Designing a minibinder for a Campylobacter YopX domain protein

This site on the YopX protein domain-containing protein from Campylobacter poses a mixed chemical problem. Its strands and loops set oily phenylalanine rings among charged aspartates and polar asparagines, and a binder must cover the nonpolar surface while compensating polar groups for the water they lose. The starting binder has 79 residues and meets the site with its second and third helices.

Target sequence: MLKKLKYKKMNNLKAVRLNNGCDFKCNTIIENYRFDKSGKNITSTKLKGFILEDGDIFDVNFIESVLWVDLSDKDKNEYWIDLPSYTEDFYLEKPISVEAYFS

Starting binder: MDILKVRKEAEKYVDYLVDEEGLSLEETTKELKKVVNKYINQVKKEVDPGDKKKEKLLIIRLLKMGQRILKKLKERFEQ

Every structure and outcome here is computed rather than measured, with the effect of each replacement judged from a predicted complex. Each trial is built on and compared with the current lead, initially the starting binder.

1. What does L63T, in helix 3, do? Result: The modelled interaction gets stronger, and the replacement is kept. Leu63 rests against the target's Leu18 and Phe62, whereas Thr63 meets its Phe58 and Phe62. Binder Gln67 also gains contact with target Asp59. A more compact side chain may let the helix settle better against the rings.

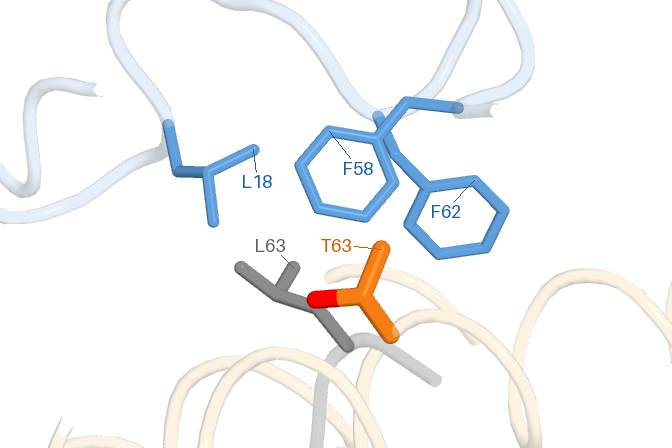
L63T is shown with the old side chain in gray, the new one in orange, and target Leu18, Phe58 and Phe62 in blue. Only one of the repeated predictions is pictured each time, with dashes for its possible hydrogen bonds; the text follows the consensus of the predictions, so the two can differ.

2. How does L70T, farther along helix 3, fare? Result: It makes a much poorer predicted binder and is dropped. Leu70 lies against target Phe62, but the variant cannot be placed reliably on the target, so its contacts are unknown. Threonine probably lacks the reach and nonpolar surface to cover the ring from here.

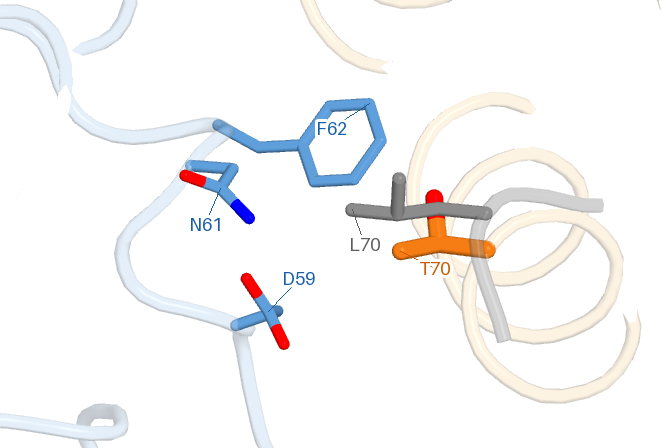
L70T is shown with target Asp59, Asn61 and Phe62.

3. What follows from pairing I60K and R61E in helix 3? Result: Predicted binding strengthens, and both enter the current lead. Lys60 keeps isoleucine's contacts with target Phe24 and Phe58 and adds salt bridges to target Asp54 and Asp56. Lysine suits such a boundary, with a hydrocarbon stem for the rings and a positive tip for the acids. Binder position 61 has no persistent contact before or after, so I60K is the likelier cause, though the pair is not separated.

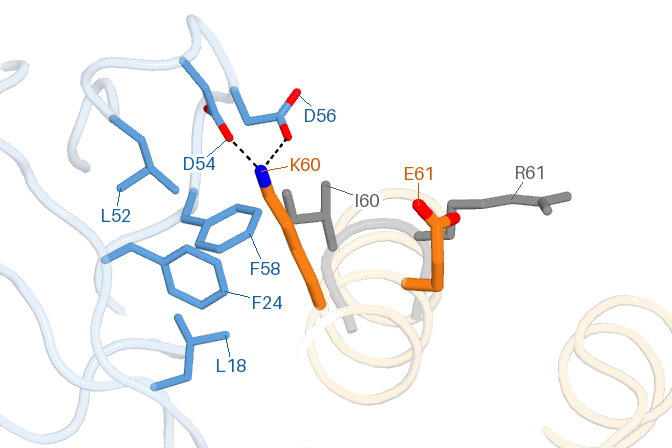
I60K and R61E appear with target Leu18, Phe24, Leu52, Asp54, Asp56 and Phe58.

4. What happens when G66F adds a ring to helix 3? Result: The modelled interaction is essentially unchanged, and Gly66 stays. Glycine only grazes target Phe62, while phenylalanine sits against it. However, binder Lys33 loses a hydrogen bond to the backbone of target Asn61, and binder Lys64 leaves target Phe58. The gain and losses may cancel.

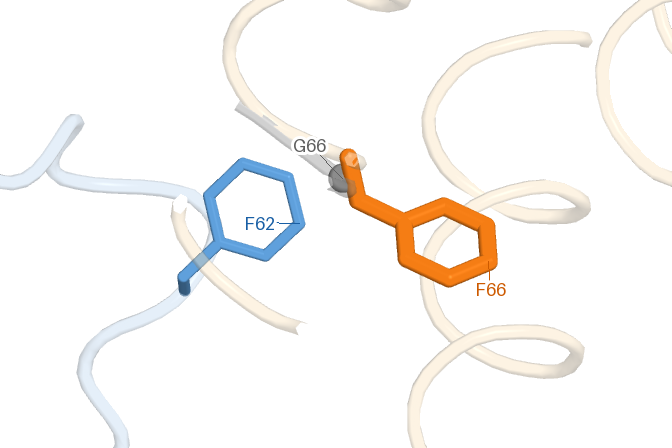
G66F is shown beside target Phe62.

5. How do E26Q in helix 2 and K64G in helix 3 affect the design? Result: The modelled interaction gets weaker, so neither is kept. Binder position 26 brushes target Tyr86 with either side chain. Glycine, however, gives up Lys64's salt bridge to target Asp56 and its contact with target Phe58. That loss, with glycine's tendency to loosen helices, is a plausible cause, although K64G is not tested alone.

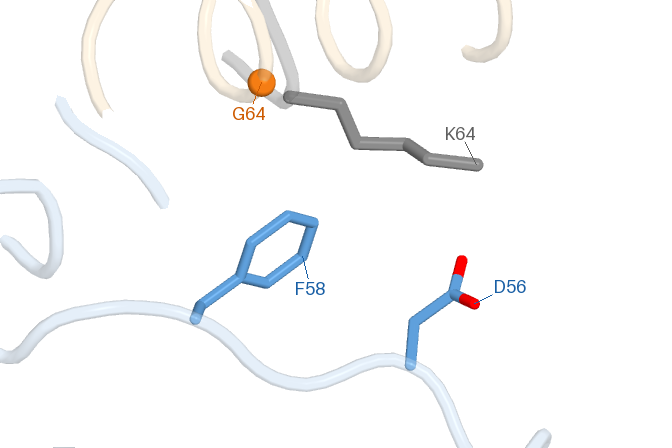
K64G is shown with target Asp56 and Phe58.

6. What comes of I40V in helix 2 with I59L in helix 3? Result: This is a better predicted binder and becomes the current lead. Val40, like isoleucine, touches target Asn20. Leu59 retains contact with target Cys22 and also reaches Asn20, hydrogen bonding to it through the binder backbone. Binder Thr63 now bonds to Asn20 too, while binder Asn37 and Asn41 let go of it. These changes in shape may give the target asparagine better partners, but neither replacement can claim the credit alone.

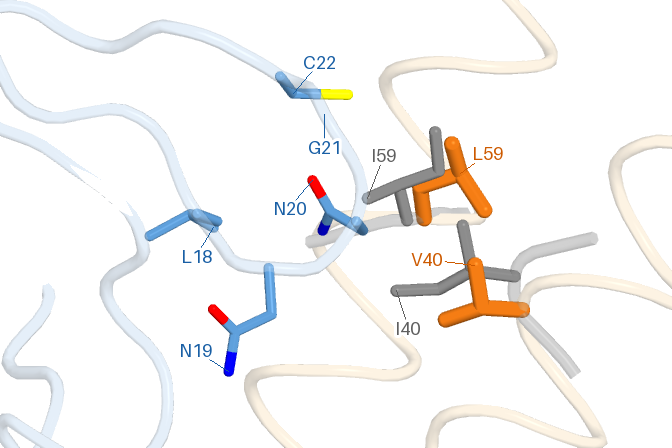
I59L and I40V appear with target Leu18, Asn19, Asn20, Gly21 and Cys22.

7. What is the effect of K33E in helix 2 with T63I in helix 3? Result: Predicted binding weakens sharply, and both are discarded. In the current lead, Lys33 touches target Asn61, while Thr63 nestles among target Leu18, Phe58 and Phe62 and hydrogen bonds to target Asn20. The variant has no dependable bound arrangement. The charge reversal, the loss of threonine's hydroxyl, or both could be responsible.

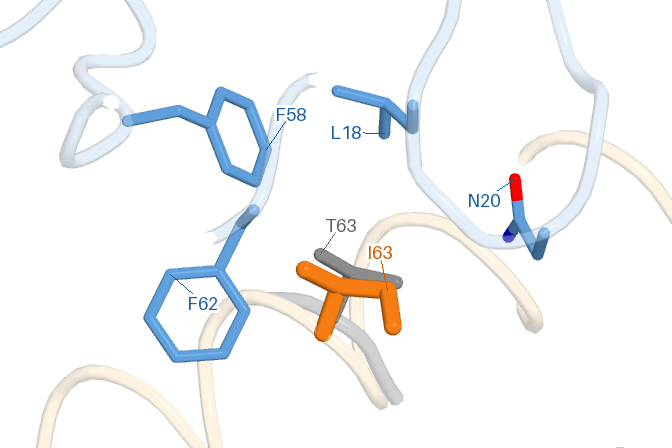
T63I is shown with target Leu18, Asn20, Phe58 and Phe62.

8. How does the design respond to L70M in helix 3? Result: The modelled interaction gets weaker, and Leu70 remains. Methionine keeps leucine's contacts with target Asp59 and Phe62 and adds target Asn61. Elsewhere, binder Gln67 gains contacts while binder Thr29 and Lys64 lose some. These exchanges do not clearly explain the decline, though a flexible methionine may cost more to hold in place.

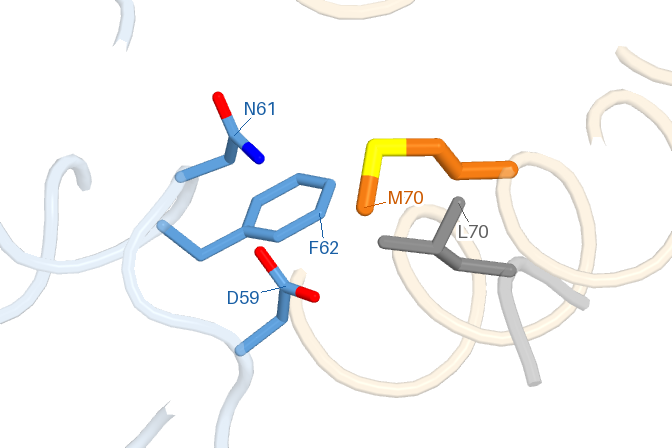
L70M is shown with target Asp59, Asn61 and Phe62.

9. What do the adjacent helix 3 replacements L59F and K60E do? Result: They give a far poorer predicted binder and are not kept. In the current lead, Leu59 fits against target Asn20 and Cys22, and Lys60 pairs with target Asp54 and Asp56. No trustworthy complex emerges for the variant. Glutamate would be expected to repel those acids, and phenylalanine may add crowding.

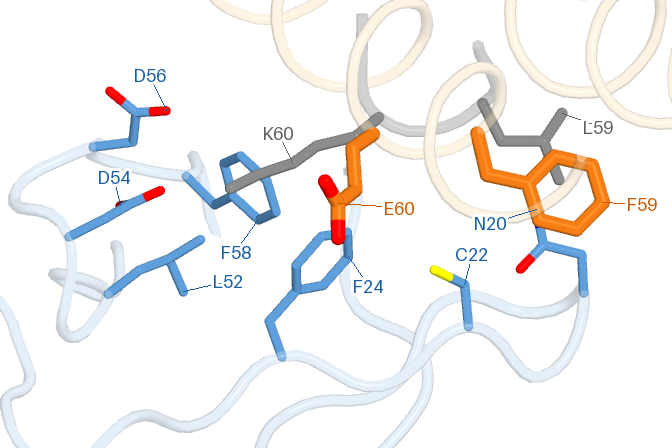
K60E and L59F appear with target Asn20, Cys22, Phe24, Leu52, Asp54, Asp56 and Phe58.

10. What if K44E in helix 2 accompanies G66F in helix 3? Result: The modelled interaction gets much weaker, and the current lead stands. Lys44 hydrogen bonds to the backbone of target Asn20, whereas Glu44 makes no lasting contact. Phe66 again meets target Phe62. Because G66F alone is neutral on an earlier lead, suspicion falls on K44E, whose carboxylate cannot donate a hydrogen bond as lysine does.

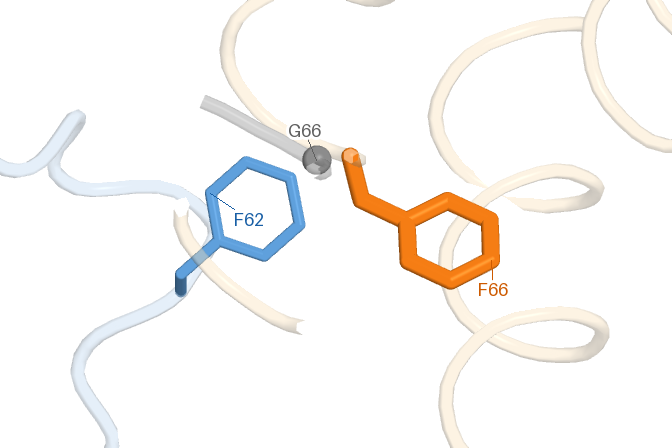
G66F appears next to target Phe62.

11. Where does Q67S, in helix 3, leave the design? Result: It is a better predicted binder, and Ser67 is carried forward. Glutamine lies along target Ile57, Phe58 and Asp59 and hydrogen bonds to the Asp59 backbone. Serine preserves that bond while touching target Phe58 and Phe62. Binder Leu32, Lys33 and Val36 also come into contact with Phe62, suggesting that the shorter side chain lets helix 2 close around the ring.

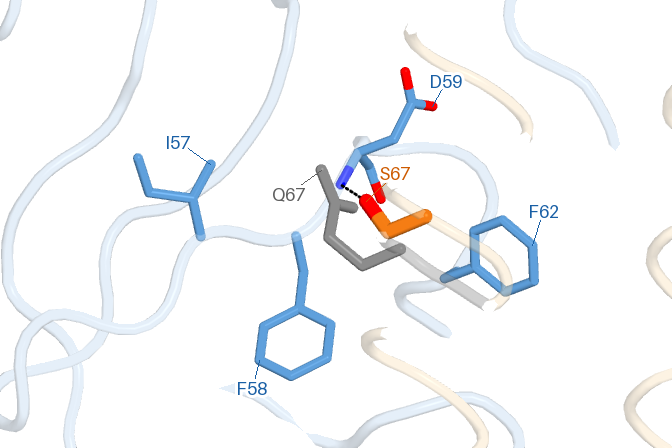
Q67S is shown with target Ile57, Phe58, Asp59 and Phe62.

12. How do L32M in helix 2 and K60E in helix 3 fare together? Result: Predicted binding is far weaker, so both are dropped. The current lead has Leu32 against target Phe62 and Lys60 bridging to target Asp54 and Asp56, but the variant's placement is too uncertain to describe. Its sharing K60E with trial 9 points to charge repulsion, without clearing L32M.

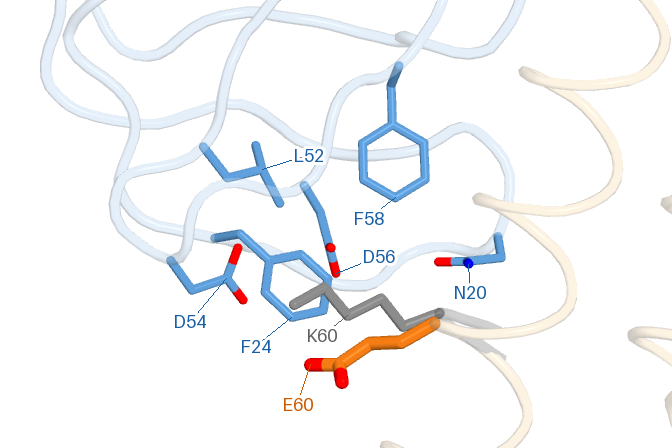
K60E, laid onto the earlier design's pose, appears with target Asn20, Phe24, Leu52, Asp54, Asp56 and Phe58.

13. What does L70F do in helix 3? Result: The modelled interaction gets weaker, and leucine is retained. Both side chains touch target Asp59, Asn61 and Phe62, but with phenylalanine present, binder Val36 loses contact with Phe62. The bulkier ring may disturb the fit nearby. Together with the threonine and methionine trials, this suggests that leucine's size and shape both matter.

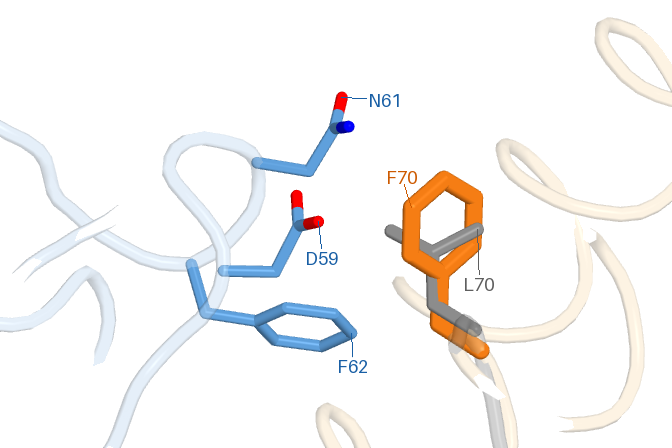
L70F is shown with target Asp59, Asn61 and Phe62.

14. What follows from L25M in helix 2 with K74F in helix 3? Result: Predicted binding holds about level, and neither is adopted. Leu25 only skims target Tyr86, and methionine finds no consistent partner. Lys74 forms a salt bridge with target Asp59 but sits near the positive target Lys48, while Phe74 merely brushes these residues and target Asn61. Removing an attraction and a repulsion together may leave little net change.

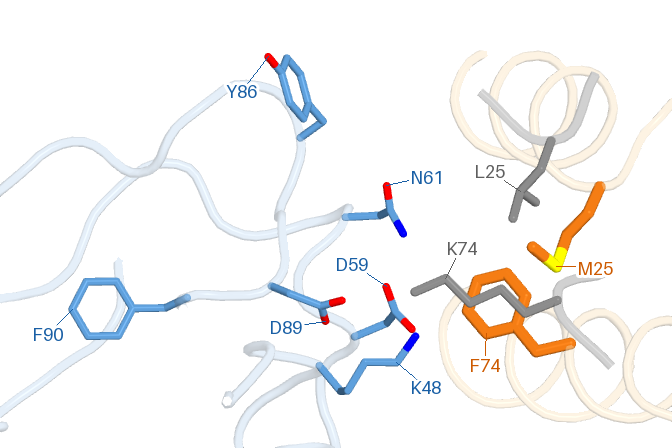
K74F and L25M appear with target Lys48, Asp59, Asn61, Tyr86, Asp89 and Phe90.

15. How does K60T, in helix 3, compare with the current lead? Result: It is a poorer predicted binder, so Lys60 stays. Threonine still touches target Phe24 but loses target Phe58 and the salt bridges to target Asp54 and Asp56. This single replacement isolates the value of lysine here, which probably comes from both reach and charge.

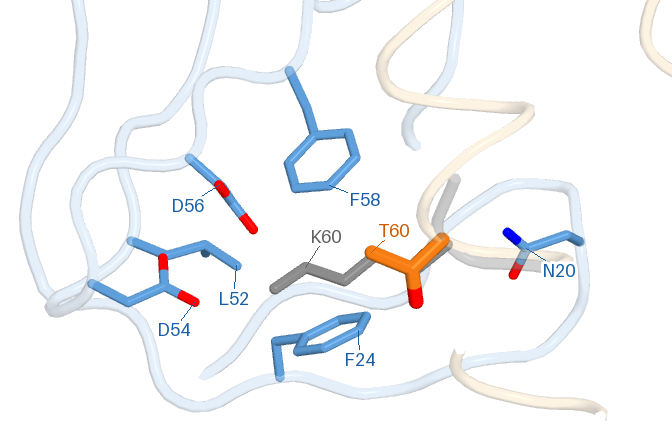
K60T is shown with target Asn20, Phe24, Leu52, Asp54, Asp56 and Phe58.

16. What happens with T63I and K74L, both in helix 3? Result: The modelled interaction gets weaker, and the pair is set aside. Ile63 keeps threonine's nonpolar contacts but cannot match its hydrogen bond to target Asn20, and binder Leu59 also loses hold of Asn20. Leu74 gives up the salt bridge to target Asp59. Since that bridge is lost with little net effect in trial 14, T63I is the likelier cause.

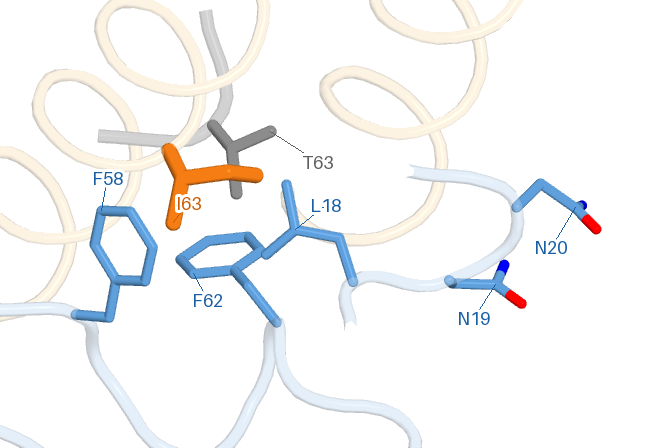
T63I appears with target Leu18, Asn19, Asn20, Phe58 and Phe62.

17. What is the effect of T63Y in helix 3? Result: Predicted binding weakens, and Thr63 is retained. Tyrosine still meets target Leu18, Phe58 and Phe62, but touches target Asn20 without threonine's hydrogen bond. Binder Leu59 again parts from Asn20, and binder Lys64 from Phe58. A hydroxyl apparently serves this position best on a short side chain.

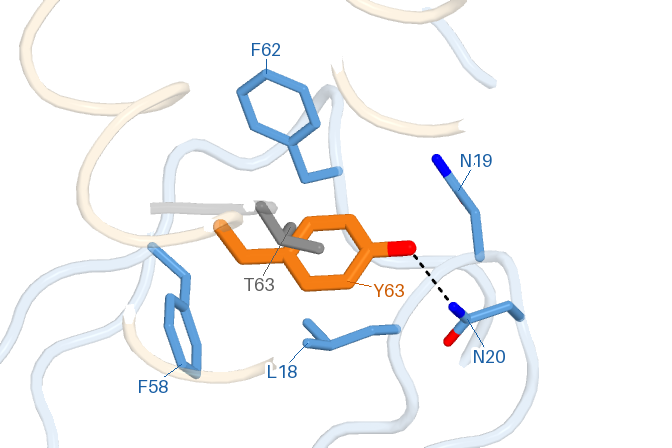
T63Y is shown with target Leu18, Asn19, Asn20, Phe58 and Phe62.

The best design overall comes from trial 11 and carries I40V, I59L, I60K, R61E, L63T and Q67S. It is a far better predicted binder than the start, and its interface is modelled with confidence.

Final binder: MDILKVRKEAEKYVDYLVDEEGLSLEETTKELKKVVNKYVNQVKKEVDPGDKKKEKLLLKELTKMGSRILKKLKERFEQ

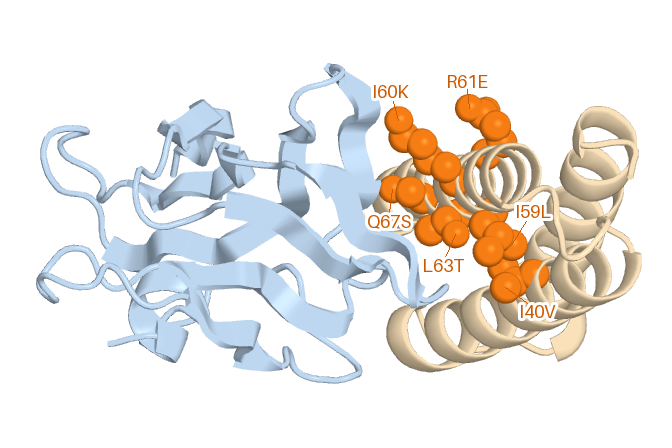
The whole final complex shows the target in pale blue, the binder in pale orange, and side chains that differ from the start as orange spheres.

The predictions favor an interface carried mainly by helix 3. Binder Lys60 and Lys64 supply long, positive side chains that lie across target Phe58 and reach target Asp56, with Lys60 also reaching target Asp54. Binder Thr63 and Ser67 supply small hydroxyl side chains that fit beside the target's rings while bonding to its Asn20 and its Asp59 backbone, respectively. Binder Leu59 helps hold Asn20, and leucine is the best residue tried at binder position 70, against target Phe62. From helix 2, binder Leu32, Lys33 and Val36 provide further hydrocarbon cover for that ring.

The predictions disfavor bulk at binder position 63, threonine at 60, and threonine, methionine or phenylalanine at 70. Glutamate at binder positions 33, 44 or 60 and glycine at 64 also look best avoided, though that evidence comes from paired replacements. Added rings at binder positions 66 and 74 show no benefit. Overall, the modelled target favors positive charge facing its Asp54 and Asp56, compact hydrogen bonding side chains at the center, and closely fitted aliphatic groups around its Phe62.